# Mutating a minibinder against aspartate kinase

The target is aspartate kinase from Bacillota.

Target sequence: MNIIERITVTEDATLISLNDSPADIRLVATIFEMIRDAGIDVDMISQSPPNGQHSSLSFTVSGDDFGGILDIVAKLRSVNPDLKISVSGGNCKISIFGEAMKGKPGVAAKVFKAAAAVNADLRMICTSETDISLLIVKADVDAVINAIRAEFA

Starting binder: GEIIYTVRMTYIYEGETKEIEFSLPEELLKRLYNPLLSKDKEKRAKAIEELIELIKEGKAKIIKAEDGFNPKPYEVKDVQVMVIKVEEVDN

Backbone model:
Amino acid sequence: MNIIERITVTEDATLISLNDSPADIRLVATIFEMIRDAGIDVDMISQSPPNGQHSSLSFTVSGDDFGGILDIVAKLRSVNPDLKISVSGGNCKISIFGEAMKGKPGVAAKVFKAAAAVNADLRMICTSETDISLLIVKADVDAVINAIRAEFA
Amino acid sequence: GEIIYTVRMTYIYEGETKEIEFSLPEELLKRLYNPLLSKDKEKRAKAIEELIELIKEGKAKIIKAEDGFNPKPYEVKDVQVMVIKVEEVDN
């Protein structure tokens, strides 16, 4: 019984983080309209629950879109100079897919155990019923993949 | 005004993790970002050479580095780049 059907790697993921930003859905909408207008595809999106009036928003784009992202960052800073924005390159997304994951408890726990065993720098997690996606630094990719395969062998 | 970015770059050199922080204008960062992160050793080495020259010319400014920044470009690998500060400078 093979729970994991496929592991794929998306290289050159650029992570944009707005840390401690206003917890305002209108700001989020504005940011993604700017990204749309620039023709930039977004992959992973994550937002923390509000802590008071602030939250954190993170998302990934292709490294090929770095120049367009810098233009957006400059515009966002000019409108709201208090925004704490970082842009990080050198990341990869590991996507773990399997139909047998649906409704099966403990699959994510095994994935996280494997990543912890190699002390991976895990930067984002996105999941669905059949997919677990991890954003990690490029240097950790091979070790993480090997550890996941060993955990599910 | 001119947009200046402060970048933290980490890399592997001679088996050790190294780190430098430097600042530079937006147009220079746009040119260097992808080549610095490239899997193509030649493209990455050329970007490292250009960064060294920009620092010598004062067009990129070291903010933090223990021993300066003059590695052998072909020996730099596993580069990560993080923009940690953005500021506008009035002329």

Every structure and every effect on binding described here is computed rather than measured.

Step 1. Q: In the binder's first helix, Glu26 lies near the like-charged target Asp71, and Leu29 rests against target Phe66 and Leu70. Can p.Glu26Leu/p.Leu29Glu be regarded as beneficial for engaging the target? A: No, it is predicted to be highly detrimental, so the starting design stays. The variant cannot be placed reliably on the target. Putting a charge against a hydrophobic patch probably outweighs any relief of repulsion, though the two mutations are not separated.

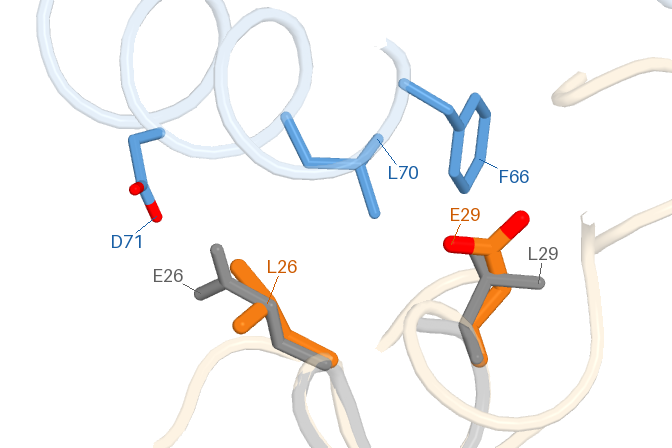
Mutations p.Glu26Leu/p.Leu29Glu overlaid on the earlier pose, with old side chains gray, new ones orange, and target Phe66, Leu70 and Asp71 blue. The close-ups each come from a single predicted structure, whose polar contacts are dashed; some don't hold up in repeat predictions, and the text doesn't count them.

Step 2. Q: In the same helix, Tyr33 touches target Phe66 and Gly89 and hydrogen-bonds to target Thr14 and the Gly89 backbone. Does p.Tyr33Trp favour binding or disfavour it? A: It strongly favours predicted binding and is carried forward. Tryptophan gives up those hydrogen bonds but covers target Phe66, Val87, Ser88 and Gly89. Its broader ring probably suits the open surface beside a glycine.

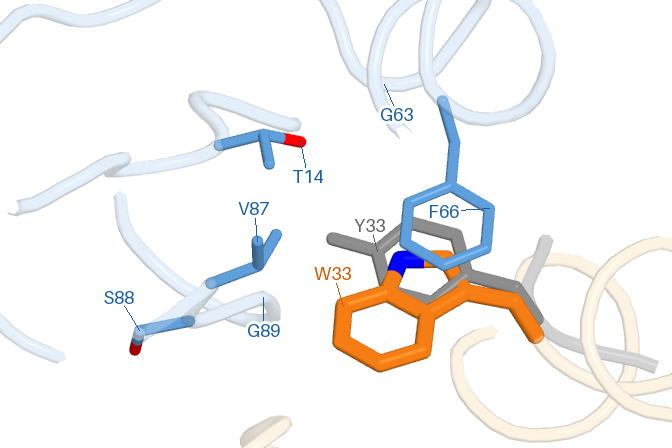
Mutation p.Tyr33Trp with target Thr14, Phe66, Val87, Ser88 and Gly89.

Step 3. Q: The binder's helical Lys30 lies against target Gly67 and Leu70 and forms a salt bridge with Asp71, while its loop residue Glu88 pairs with target Arg77. Is p.Lys30Ile/p.Glu88Arg neutral as far as binding goes? A: No, it is computed to be very detrimental and is dropped. Ile30 keeps the packing, but Arg88 finds no lasting partner. Losing both salt bridges is the likely cost.

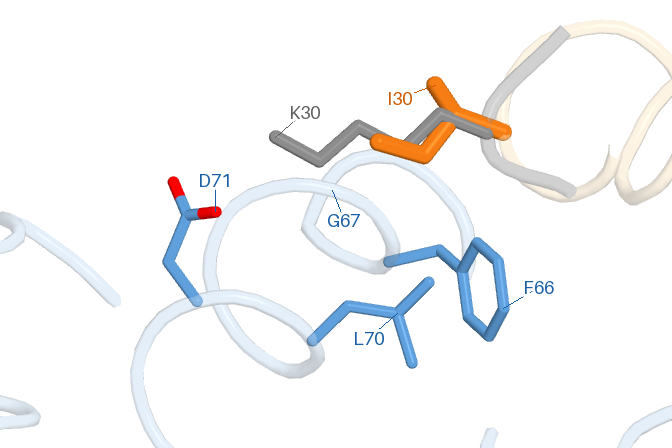
Mutation p.Lys30Ile with target Gly67, Leu70 and Asp71.

Step 4. Q: In the binder's fourth strand, Val81 shares a backbone hydrogen bond with target Gly89; binder Lys85 in that strand and Asp78 in a loop make no steady contact. If I order p.Asp78Tyr/p.Val81Gln/p.Lys85Asp, should I expect better or worse binding than from the best design so far? A: Better; predicted binding improves, and all three are kept. Tyr78 meets target Lys138, Asp85 hydrogen-bonds to target Ser86, and Gln81 only grazes the surface. The Gly89 backbone bond passes to binder Met82, suggesting that the strand realigns, but no single mutation can take the credit.

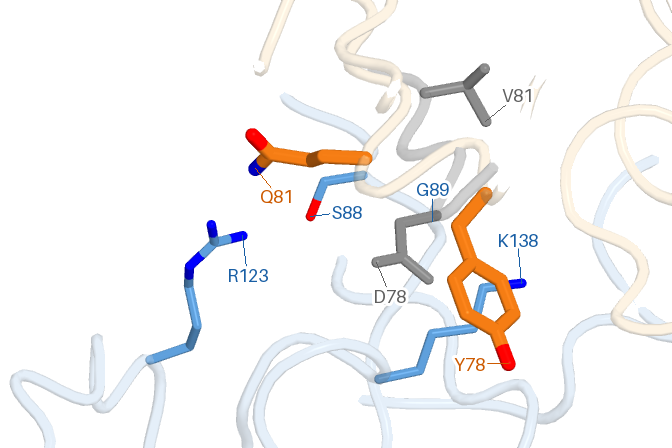
Mutations p.Asp78Tyr/p.Val81Gln with target Ser88, Gly89, Arg123 and Lys138, the old binder overlaid on the new pose.

Step 5. Q: Gln80 in the binder's fourth strand touches target Ala139, and binder Glu88 now sits near the like-charged target Asp82. Can p.Gln80Glu/p.Glu88Asp be regarded as beneficial? A: No, it is predicted to be inconsequential and is not adopted. Glu80 still touches Ala139, while Asp88 meets target Pro81 but remains near Asp82, so the balance probably changes little.

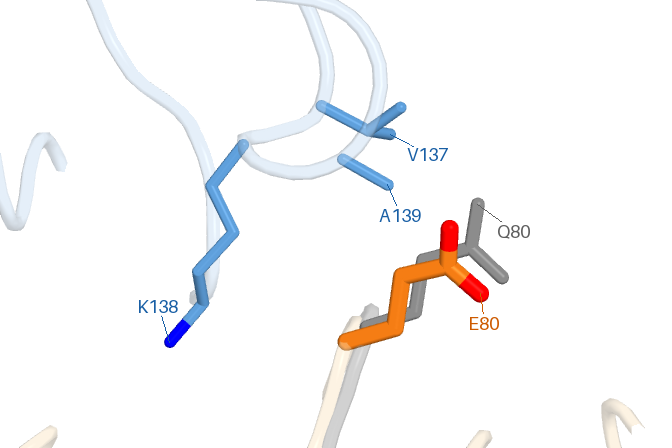
Mutation p.Gln80Glu with target Val137, Lys138 and Ala139.

Step 6. Q: Leu37 in the binder's helix covers target Gly89, and its backbone hydrogen-bonds to target Lys138. Does p.Leu37Val favour binding or disfavour it? A: It disfavours modelled binding, so leucine stays. Valine keeps the hydrogen bond but touches target Gly90 instead, and the Gly89 backbone bond moves from binder Met82 to Gln81. The shorter, branched side chain may seat the binder less well.

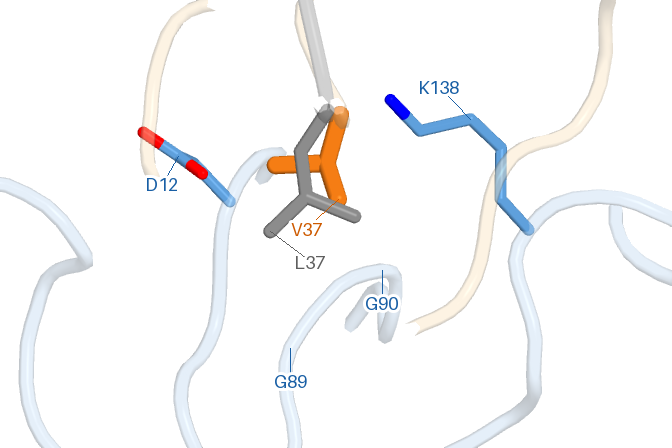
Mutation p.Leu37Val with target Gly89, Gly90 and Lys138.

Step 7. Q: Binder Glu26 remains near target Asp71, while Val86 in the fourth strand touches target Val73 and Arg77 and pairs with the target's Ile85 backbone. Is p.Glu26Ser/p.Val86Met a neutral change? A: No, it is predicted to be beneficial, and both are kept. Ser26 makes no steady contact; Met86 keeps valine's contacts and also packs against Ile85. Less repulsion, longer reach, or both could account for the gain.

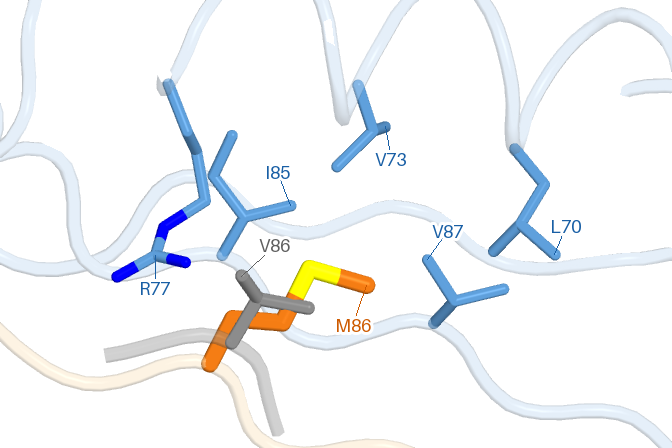
Mutation p.Val86Met with target Val73, Arg77 and Ile85.

Step 8. Q: Binder Trp33 covers target Phe66, Ser88 and Gly89, binder Met86 lies against target Val73, Arg77 and Ile85, and the binder's loop Ser38 has no steady partner. Would p.Trp33Gln/p.Ser38Glu/p.Met86Ile bind better or worse than the best design so far? A: Much worse; predicted binding drops sharply, and the variant is set aside. Gln33 retains only Phe66, Glu38 finds no partner, and Ile86 loses Ile85. Reduced coverage at both helix and strand is a plausible cause.

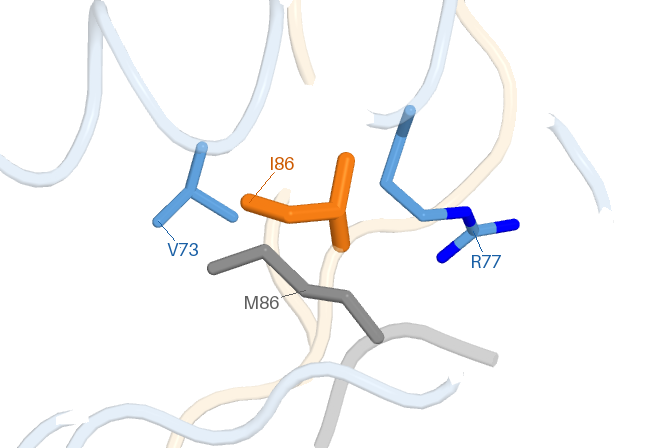
Mutation p.Met86Ile with target Val73 and Arg77, the old binder overlaid on the new pose.

Step 9. Q: Binder Leu37 contacts target Gly89 and Lys138, while Ile84 in the fourth strand touches target Phe66 and pairs with the target's Val87 backbone. Can p.Leu37Gln/p.Ile84Met be regarded as beneficial? A: No, it is modelled as highly detrimental and is dropped. Gln37 adds a hydrogen bond to the target's Gly90 backbone, Met84 leaves Phe66 for target Leu70 and Val87, and binder Met86 loses target Ile85. The new bond apparently cannot offset a polar group at a packing site and a loosened strand.

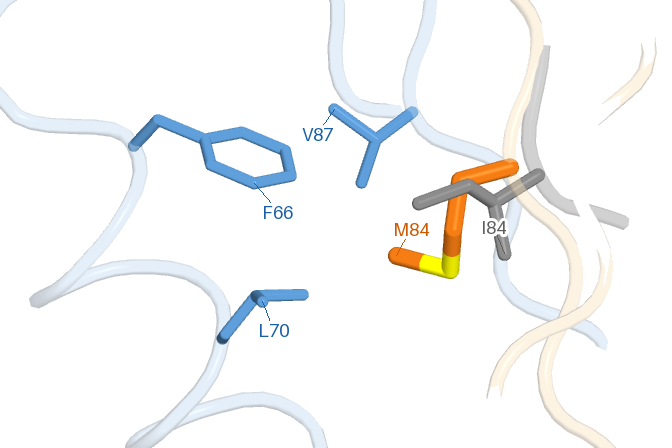
Mutation p.Ile84Met with target Phe66, Leu70 and Val87.

Step 10. Q: Binder Trp33 spans target Phe66, Ser88 and Gly89, its neighbour Asn34 hydrogen-bonds to the target's Gly63 backbone, and binder Glu88 brushes target Arg77 and Pro81. Does p.Trp33Phe/p.Asn34Arg/p.Glu88Ile favour binding or disfavour it? A: It strongly disfavours predicted binding and is not kept. Phe33 loses Ser88, Arg34 trades the backbone bond for salt bridges with target Asp12 and Asp64, and Ile88 hardly reaches Arg77. The added charge pairs seem unable to compensate for the smaller ring and other changes.

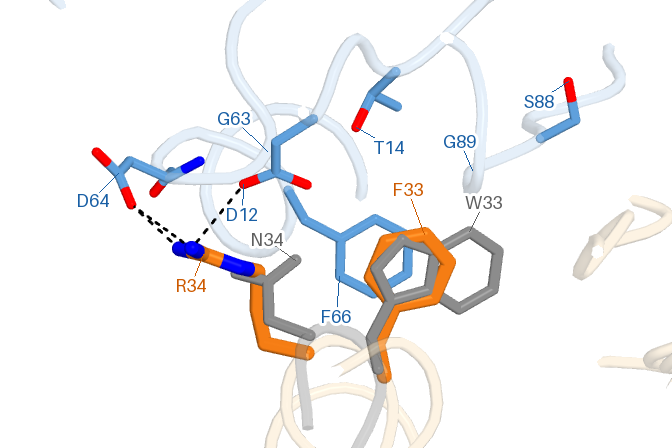
Mutations p.Trp33Phe/p.Asn34Arg with target Asp12, Gly63, Asp64, Phe66 and Gly89.

Step 11. Q: Binder Lys30 contacts target Gly67, Leu70 and Asp71, binder Ile84 meets target Phe66 and Val87, and the backbone of the binder's loop Glu87 hydrogen-bonds to target Arg77. Is p.Lys30Arg/p.Ile84Met/p.Glu87Asp neutral for binding? A: No, it is computed to be detrimental and is dropped. Arg30 keeps the salt bridge and adds a bond to the Gly67 backbone, but Met84 again leaves Phe66, and Asp87 releases Arg77. Those losses may explain the decline.

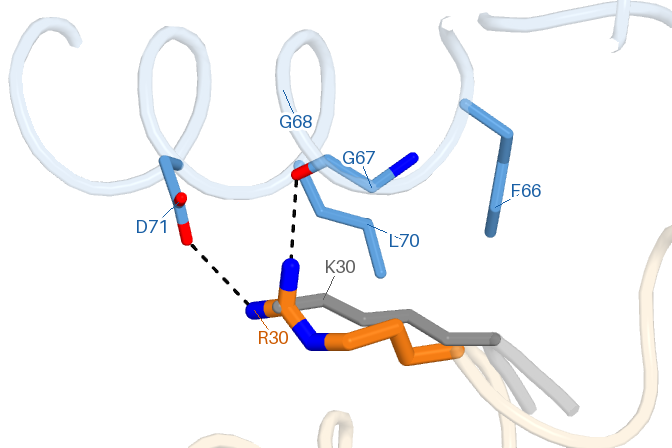
Mutation p.Lys30Arg with target Gly67, Leu70 and Asp71.

Step 12. Q: Binder Trp33 and Leu37 cover the surface around target Gly89, and binder Met86 rests against target Val73, Arg77 and Ile85. If I order p.Trp33His/p.Leu37Ser/p.Met86Asn, should I expect better or worse binding? A: Far worse, by prediction, so the best design so far stands. His33 loses target Ser88, Ser37 leaves Gly89, and Asn86 loses Val73 and Ile85 while hydrogen-bonding to Arg77. The binder shifts, probably because these smaller, polar side chains supply too little packing.

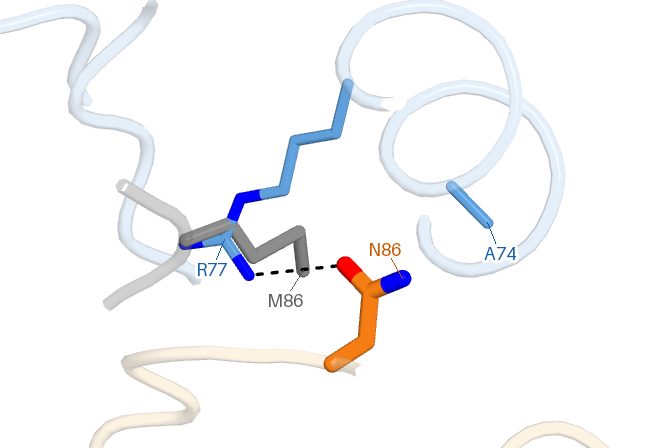
Mutation p.Met86Asn with target Ala74 and Arg77, the old binder overlaid on the new pose.

Step 13. Q: Along the binder's fourth strand, Met82 and Ile84 pair with the backbones of target Gly89 and Val87, while binder Val83 and Ile84 touch target Ser88 and Phe66, respectively. Can p.Met82Asn/p.Val83Tyr/p.Ile84Tyr be regarded as beneficial? A: No, it is predicted to be very detrimental and is discarded. Asn82 hydrogen-bonds to target Ser88 and Arg123, Tyr83 takes over the Val87 pairing, and Tyr84 only skims the target. The strand appears to slip by one residue, perhaps to accommodate the bulky rings.

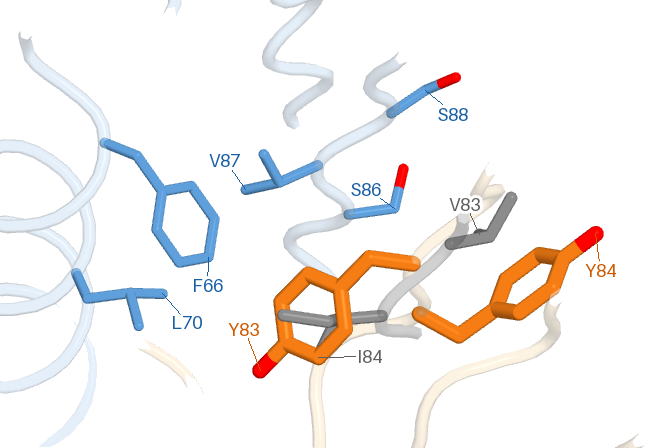
Mutations p.Val83Tyr/p.Ile84Tyr with target Phe66, Leu70, Ser86, Val87 and Ser88.

Step 14. Q: Binder Lys30 pairs with target Asp71, binder Leu37 contacts target Gly89 and Lys138, and the binder's loop Lys39 forms a salt bridge with target Glu11. Does p.Lys30Arg/p.Leu37Phe/p.Lys39Tyr favour binding or disfavour it? A: It disfavours computed binding and is not adopted. Arg30 retains Asp71, Phe37 reaches target Gly90 but loses the Lys138 bond, and Tyr39 exchanges the salt bridge for contact with Lys138. Binder Trp33 loses target Ser88 and Gly89, possibly crowded by Phe37.

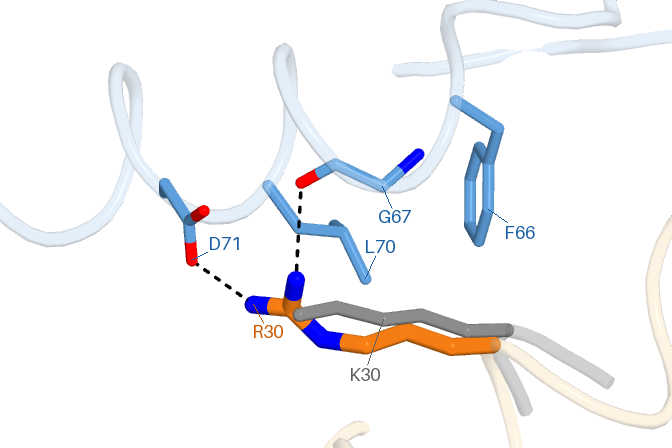
Mutation p.Lys30Arg with target Phe66, Gly67, Leu70 and Asp71.

Step 15. Q: Binder Trp33 lies across target Phe66, Ser88 and Gly89. Is p.Trp33Tyr neutral as far as binding goes? A: No, it is predicted to be detrimental, so tryptophan stays. Tyrosine regains its hydrogen bond to target Thr14 but loses Ser88. As in step 2, broad coverage seems worth more here than the polar bond.

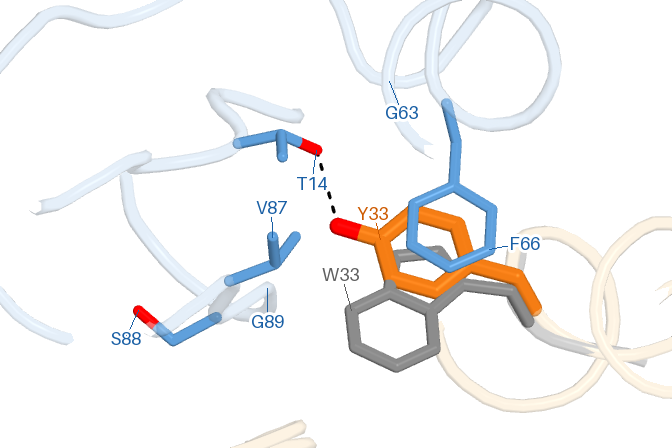
Mutation p.Trp33Tyr with target Thr14, Phe66, Ser88 and Gly89.

The best design overall carries p.Glu26Ser/p.Tyr33Trp/p.Asp78Tyr/p.Val81Gln/p.Lys85Asp/p.Val86Met. Its interface is confidently modelled, and it is predicted to bind far better than the start.

Final binder: GEIIYTVRMTYIYEGETKEIEFSLPSELLKRLWNPLLSKDKEKRAKAIEELIELIKEGKAKIIKAEDGFNPKPYEVKYVQQMVIDMEEVDN

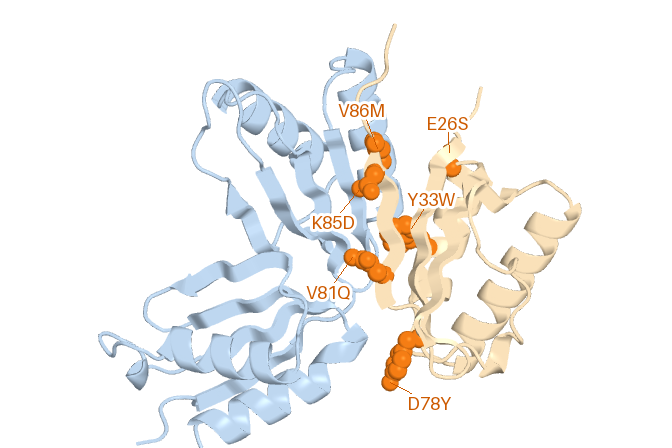
The final complex, with the target pale blue, the binder pale orange, and side chains that differ from the start as orange spheres.

The predictions favour a binder that covers the target's Phe66 and Gly89 with a helix and pairs a strand with the target's backbone from Ile85 to Gly89. On the binder's helix, the clearest preferences are tryptophan over tyrosine at 33 and leucine over valine at 37, each tested alone. The remaining advice rests on combined mutations and is less certain. The favoured design has hydrophobic Leu29 against target Phe66, Asn34 bonded to target Gly63, lysines at 30 and 39 facing target Asp71 and Glu11, and no negative charge at 26. Its strand has Ile84 against target Phe66, Asp85 bonded to target Ser86, and a long, nonpolar Met86 reaching target Val73, Arg77 and Ile85.

The predictions disfavour variants that put charged or smaller polar side chains at the packing sites, remove the existing salt bridges, or add bulky rings at binder positions 37, 83 and 84. Extra hydrogen bonds and salt bridges often accompany weaker predicted binding here, so they seem poor substitutes for close packing and a well-aligned strand.